# Fitting a minibinder to the helices of FliT

A helical surface that mixes oily side chains with polar and charged ones poses a chemical problem: a binder must cover the former while leaving the latter with partners or access to water. Here that surface belongs to the flagellar protein FliT from Fodinibius, and the binder is a 72-residue design with two helices.

Target sequence: MESLVYHLREMIKINTEMLVKLHKDDISVEYLREAFDNRGMHVQKVNEIVPTMDKEALSDEESASLKKLFDKFNRQGEKIQKTLDEVTQQSQDKLTDAVQRRKAEDGYRVLK

Starting binder: PSLEVLKRYAKASLDYAQAYLEWKITLLENAEKIPESSLEELEQYKANLEGMKQNVERLRGEFEEAKRAADA

Modelled complex:
Amino acid sequence: MESLVYHLREMIKINTEMLVKLHKDDISVEYLREAFDNRGMHVQKVNEIVPTMDKEALSDEESASLKKLFDKFNRQGEKIQKTLDEVTQQSQDKLTDAVQRRKAEDGYRVLK
Amino acid sequence: PSLEVLKRYAKASLDYAQAYLEWKITLLENAEKIPESSLEELEQYKANLEGMKQNVERLRGEFEEAKRAADA
Repeated sequence: MESLVYHLREMIKINTEMLVKLHKDDISVEYLREAFDNRGMHVQKVNEIVPTMDKEALSDEESASLKKLFDKFNRQGEKIQKTLDEVTQQSQDKLTDAVQRRKAEDGYRVLK
Repeated sequence: PSLEVLKRYAKASLDYAQAYLEWKITLLENAEKIPESSLEELEQYKANLEGMKQNVERLRGEFEEAKRAADA
């Protein structure tokens, strides 16, 4: 339980740091990749621990506390996602326009 | 019963969070250079992410229902 809570709190801390940088519009793709990798190491540990949780070893209070941590993690995720959706919308629009232009050209532009 | 729902909620939450962030990073890394073959893959990822999101929300509700029933 202590190891699980530690990794969950580290994941929440990383999300908090991402939100601060996103809010300041001071974020790089390299930072996002590093944050993803760092958070991913903790995610891997949580994925290893959660299946081992035992009803006899976990009180109702402990279960509720863990659920609150996952709720917080998910709420932070929703905020990160909203901001990243706005940032990436222009990139998706450019890609869609490029695909439509190439279809109109009937594949004449073959880049290798 | 509520522990099993918690386990599924946890896994669904992590799977969605990882898939979503990786997708957005991929879009940002390839903003000007996304090939047409990657566009279809990215659209499939988007559809899969919506399913994952709905699963997270469903499992959150299932846990809350199980908790409420146990407390009643």

All structures and effects described here are computed, not measured. Each variant mutates the best design so far and replaces it only if it improves on it.

## 1. Leu3Arg

Binder Leu3, early in the first helix, rests against target Met53, Asp54 and Lys55. One would expect the Leu3Arg variant to bind about as tightly as the starting design. Arginine meets target Leu58 as the binder shifts, and new contacts elsewhere may offset those lost.

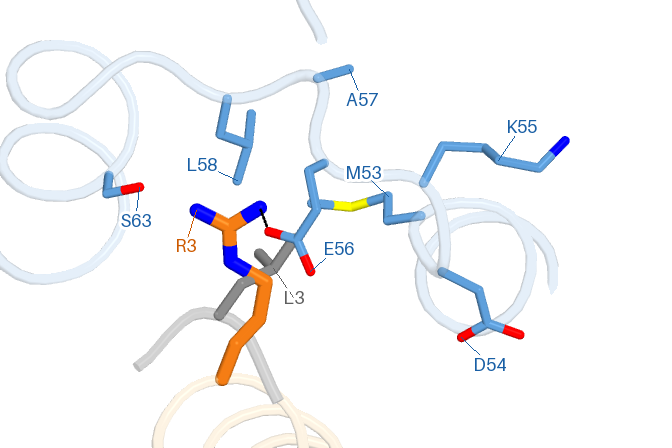
Leu3Arg, with the old side chain gray, the new one orange, and target residues including Met53, Lys55 and Leu58 blue. In every panel, a dashed line is a polar contact in that particular model; a bond that most other predictions lack is treated as absent in the text.

## 2. Ser13Thr + Gly61Ala

Binder Ser13 hydrogen-bonds to target Asn74, while Gly61 has no lasting target contact. The predicted effect on affinity is strongly detrimental. No reliable bound arrangement emerges, so contacts cannot explain the loss, and either mutation could be responsible.

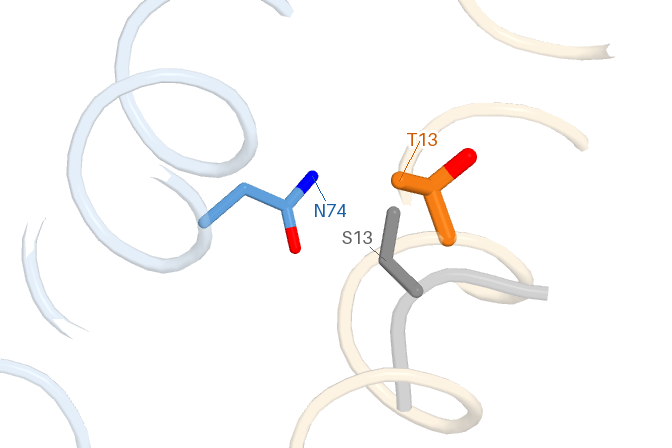
Ser13Thr beside target Asn74, with the variant overlaid on the earlier pose.

## 3. Arg68Ala

Binder Arg68, late in the second helix, does not consistently touch FliT. Arg68Ala makes for a worse predicted binder. Alanine also stays clear of the target, and the contacts offer no clear explanation.

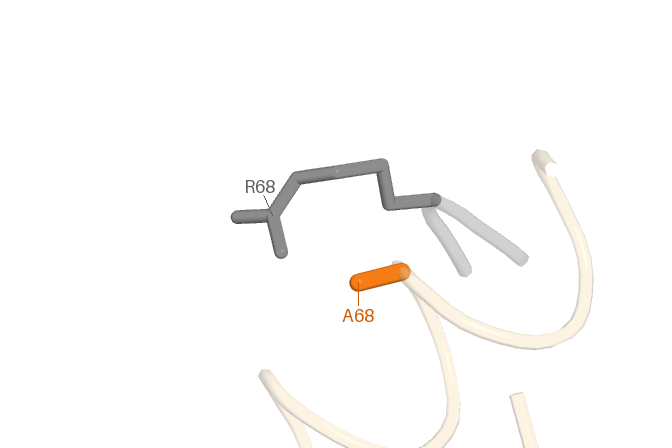
Arg68Ala, with no target residue near enough to show.

## 4. Lys7Ala + Ala31Gln

Binder Lys7 lies against target Val50, Pro51 and Met53, hydrogen-bonding to the backbone of the latter two; Ala31 grazes target Ser91. The pair seems favorable to modelled binding and is carried forward.

The binder shifts, Ala7 meets target Lys55, and binder Glu4 forms a salt bridge with that lysine. Gln31 hydrogen-bonds through its backbone to target Lys94. Either end of the helix could supply the gain.

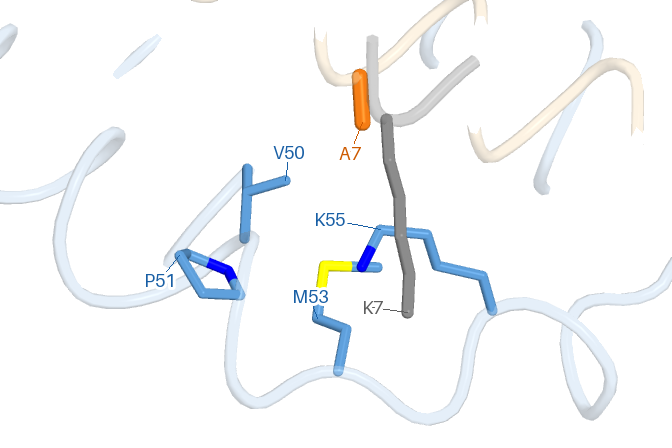
Lys7Ala with target Val50, Pro51, Met53 and Lys55.

## 5. Phe63Met

Binder Phe63, in the second helix, leans on target Lys67. With methionine there, the complex is predicted to form far less readily. That contact disappears and the binder moves, suggesting that a flexible chain cannot give the support of a rigid ring.

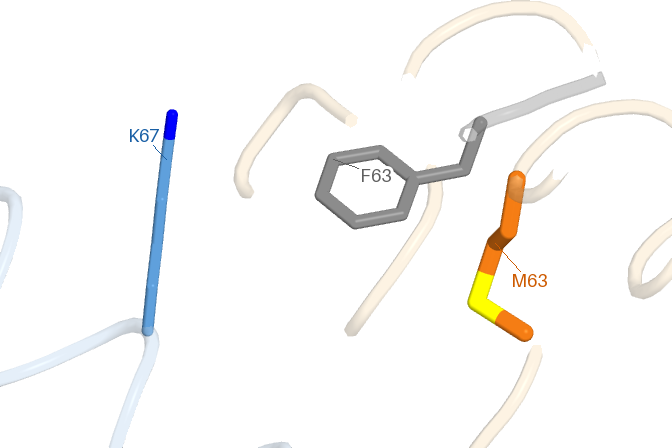
Phe63Met near target Lys67.

## 6. Glu4Gln + Glu43Leu

Binder Glu4 forms a salt bridge with target Lys55, and Glu43 touches target Val99. This variant is expected to bind about as tightly as the best design so far. Gln4 only brushes target Lys55 and Glu56, while Leu43 keeps the valine contact, so the salt bridge appears dispensable.

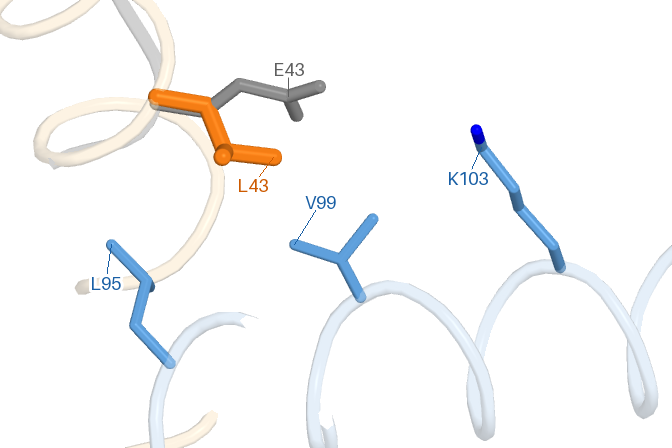
Glu43Leu with target Leu95, Val99 and Lys103.

## 7. Phe63Tyr

This mutation adds a hydroxyl to binder Phe63, the ring against target Lys67. Essentially no effect on affinity is expected, and phenylalanine stays. Tyrosine preserves the contact that methionine loses, which points to a preference for an aromatic ring.

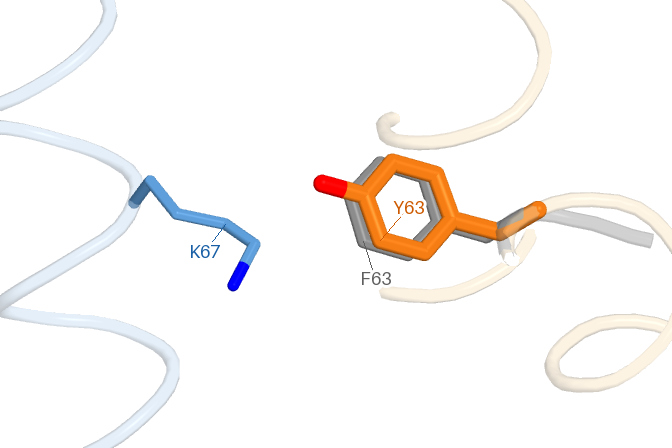
Phe63Tyr beside target Lys67.

## 8. Leu27Asp

Binder Leu27, in the first helix, contacts target Thr88, Ser91 and Gln92, with its backbone hydrogen-bonded to the serine. Leu27Asp makes for a far better predicted binder and is carried forward.

Aspartate still touches Thr88 and hydrogen-bonds to Ser91. A short, polar side chain plausibly suits these hydroxyl-bearing neighbors better than oily leucine does. Far along the helix, binder Leu6 also gains contacts with target Met53 and Ser63, so improved seating may contribute.

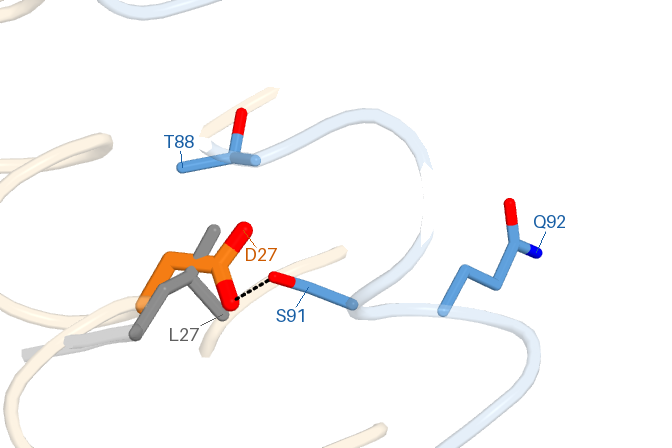
Leu27Asp with target Thr88, Ser91 and Gln92.

## 9. Leu39Lys

Binder Leu39, early in the second helix, nestles against target Val99, Arg102 and Lys103. Lysine here seems highly unfavorable to modelled binding. The binder can no longer be placed reliably; repulsion from the two positively charged target residues is one possible cause.

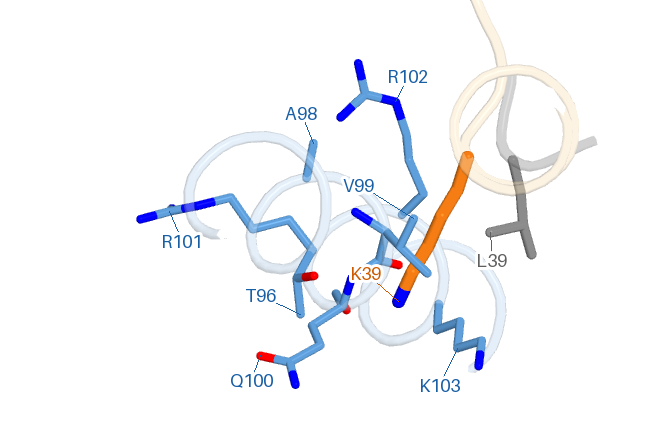
Leu39Lys overlaid on the earlier pose, near target Val99, Arg102 and Lys103.

## 10. Asp27His

Binder Asp27 touches target Thr88 and hydrogen-bonds to Ser91. If it becomes histidine, the complex is predicted to form much less readily. The binder shifts and histidine finds no stable partner. Polarity alone is apparently insufficient; aspartate's size or charge may matter.

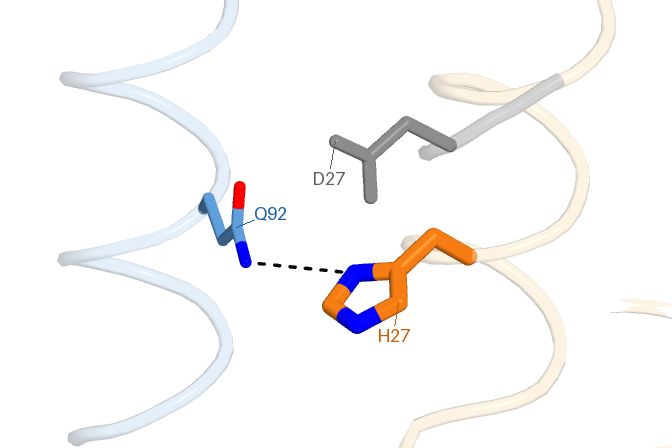
Asp27His near target Gln92, with the old binder overlaid on the new pose.

## 11. Ile25Gly + Leu42Val

Binder Ile25 sits against target Leu32, Arg33 and Phe36, and Leu42 against target Leu95, Ala98, Val99 and Arg102. One would expect this variant to bind far more weakly. Gly25 merely skims Arg33, and Val42 loses hold of FliT. Lost nonpolar packing and a helix loosened by glycine are plausible causes, though the mutations are not separated here.

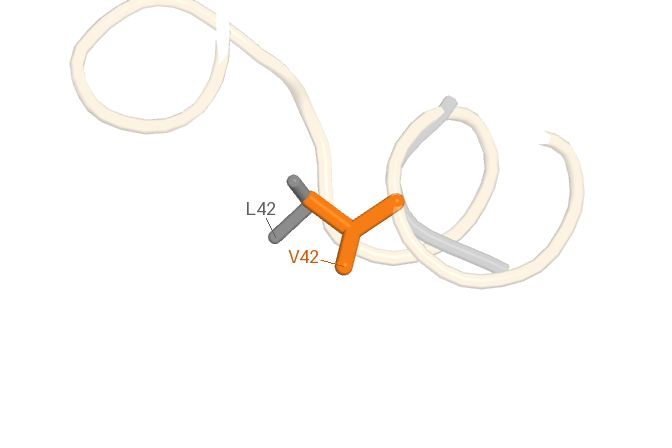
Leu42Val, with the old binder overlaid on the new pose and no target residue near enough to show.

## 12. Leu6Ala

Binder Leu6 fits among target Met53, Ser63, Leu66 and Lys67. The computed effect of Leu6Ala on affinity is detrimental. Alanine touches target Lys55 instead, and binder Tyr9 loses its packing against target Lys67 and Phe70. Leucine's reach probably helps anchor this end.

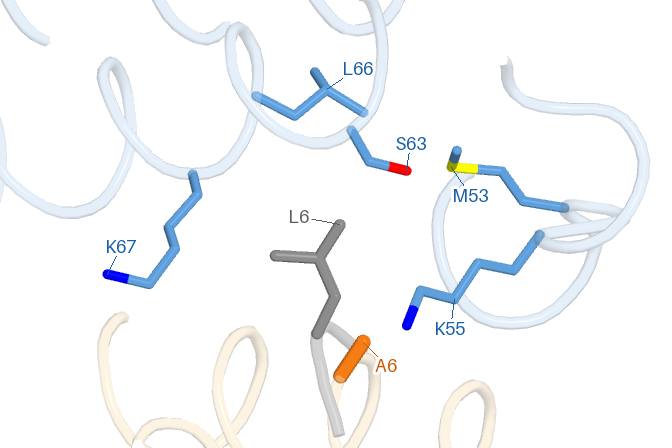
Leu6Ala with target Met53, Lys55, Ser63, Leu66 and Lys67.

## 13. Leu21Ile + Asp27Leu

Binder Leu21 contacts target Met18 and Phe36, while Asp27 engages target Thr88 and Ser91. Together the mutations make for a far worse predicted binder. Ile21 trades Met18 for target Ile80, Gln81 and Leu84, and Leu27 keeps only Thr88. Undoing the earlier gain at position 27 could explain the loss, leaving isoleucine's role uncertain.

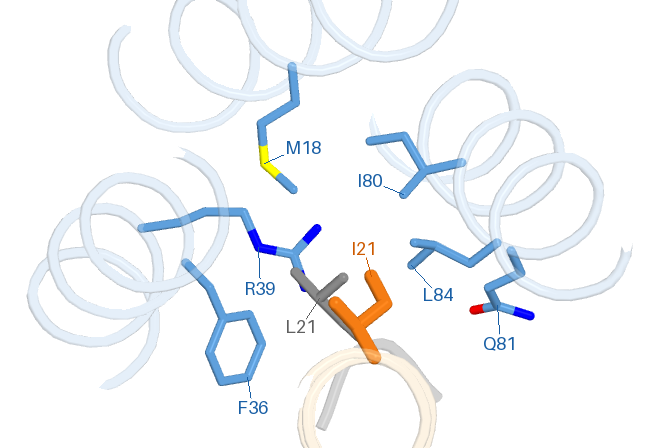
Leu21Ile among target residues including Met18, Phe36, Ile80 and Leu84.

## 14. Ile25Tyr + Leu28Tyr

Binder Ile25 meets target Leu32, Arg33 and Phe36; Leu28 meets target Val29, Val87 and Thr88. The two tyrosines seem very unfavorable to computed binding. In a shifted complex, Tyr25 touches Val29 and Arg33, while Tyr28 has no persistent contact. One or both rings may be too bulky.

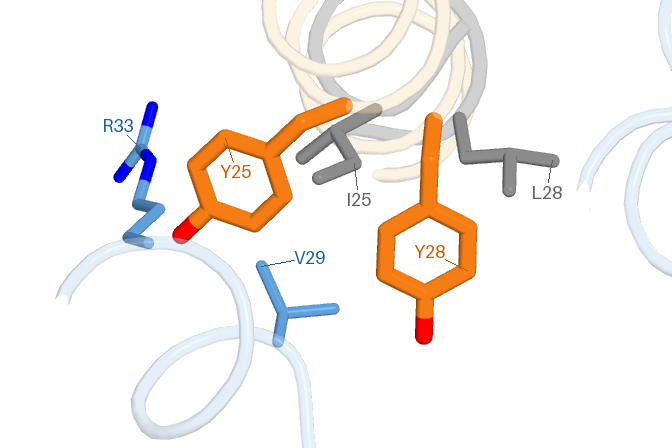
Ile25Tyr + Leu28Tyr near target Val29 and Arg33, with the old binder overlaid on the new pose.

## 15. Lys46Thr + Asp71Lys

Binder Lys46 touches target Leu95. Binder Asp71 forms a salt bridge with target Lys67 but lies near the target's own Asp71. With both mutations, the complex is predicted to form about as readily. Both new residues make only glancing contacts, and relief of repulsion may balance the lost salt bridge.

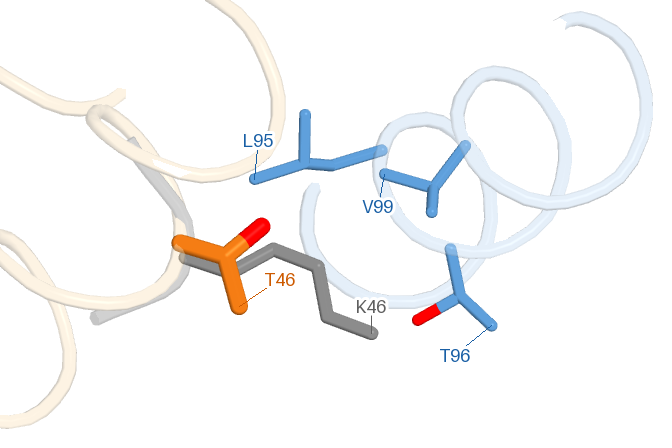
Lys46Thr with target Leu95, Thr96 and Val99.

## 16. Lys24Ile + Ile25Glu

Binder Lys24 lies along target Leu84, forms a salt bridge with Asp85 and hydrogen-bonds to Thr88. Binder Ile25 covers target Leu32, Arg33 and Phe36. One would expect far weaker binding from this variant.

The binder docks differently, with Ile24 scarcely reaching target Gln81 and Glu25 disengaged. Removing a charge pair and placing a charge against an oily patch could each hurt.

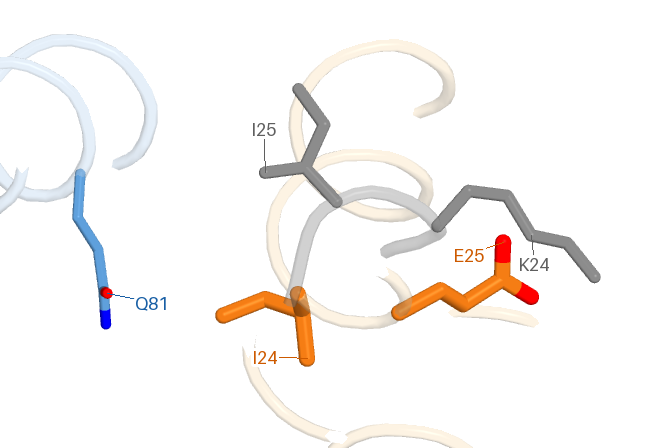
Lys24Ile + Ile25Glu near target Gln81, with the old binder overlaid on the new pose.

## 17. Leu42Gln

Binder Leu42 rests against target Leu95, Ala98, Val99 and Arg102. No appreciable effect on affinity is expected from Leu42Gln, so leucine stays. Glutamine gives up these contacts and binder Asp27 loses its hydrogen bond to target Ser91, but binder Gln31 gains bonds to that serine and the nearby target backbone, perhaps compensating.

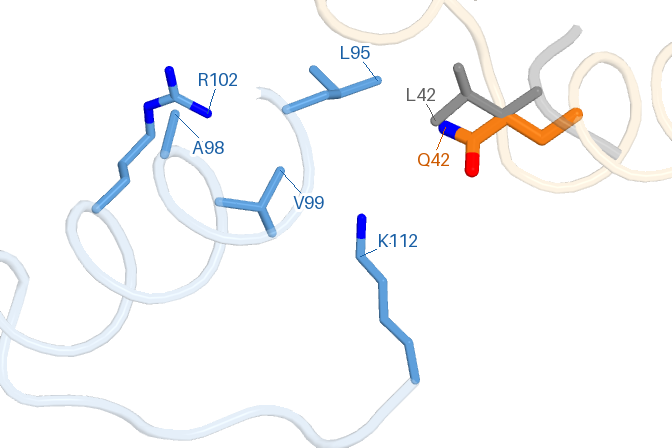
Leu42Gln with target residues including Leu95, Ala98, Val99 and Arg102.

## 18. Leu21Tyr + Glu22Val

Binder Leu21 touches target Met18 and Phe36; binder Glu22 also touches Phe36 and forms a salt bridge with target Arg33. The pair makes for a much worse predicted binder. As the binder shifts, Tyr21 meets target Leu32, Arg33 and Phe36, and Val22 loses contact. Crowding, the missing salt bridge or both may be responsible.

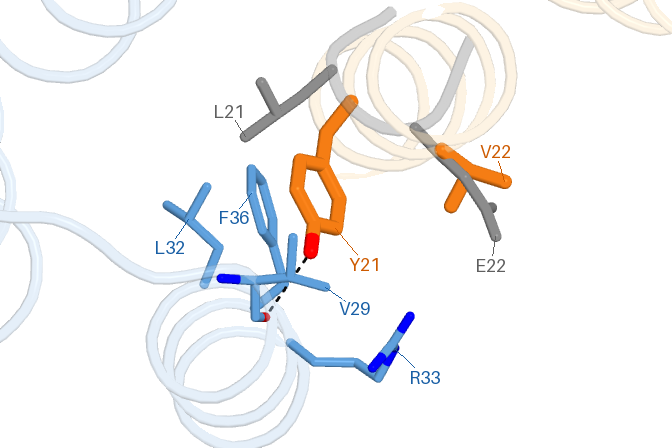
Leu21Tyr + Glu22Val with target Val29, Leu32, Arg33 and Phe36, the old binder overlaid on the new pose.

## What FliT wants from a binder

The best design overall carries Lys7Ala + Leu27Asp + Ala31Gln. Its interface is modelled with confidence, and its predicted binding is far better than that of the starting design.

Final binder: PSLEVLARYAKASLDYAQAYLEWKITDLENQEKIPESSLEELEQYKANLEGMKQNVERLRGEFEEAKRAADA

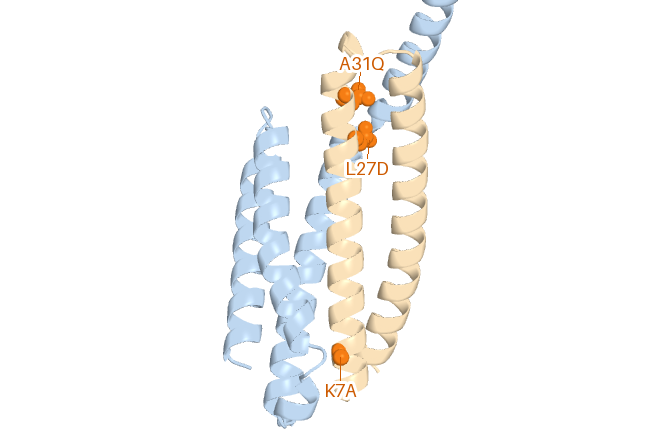
The final complex, with the target pale blue, the binder pale orange and the mutated side chains as orange spheres.

The predictions favor a long first helix with medium-sized nonpolar side chains at binder positions 21, 25 and 28, facing the target patch around Met18, Val29, Leu32 and Phe36. Beside them, binder Glu22 and Lys24 pair with target Arg33 and Asp85. The evidence for all these positions comes from double mutations, so their individual importance is inferred.

Single mutations give firmer guidance. They favor aspartate over leucine or histidine at binder position 27, facing target Thr88 and Ser91, along with leucine at 6 and 39 and an aromatic ring at 63. Arginine fares better than alanine at 68 despite lacking a steady contact. Positions 3, 4, 43, 46 and 71 tolerate the changes tried, and 42 accepts glutamine.

The predictions argue against shrinking binder Leu6, placing a positive charge at 39 beside target Arg102 and Lys103, or disrupting the central nonpolar stripe with glycine, charges or bulky rings.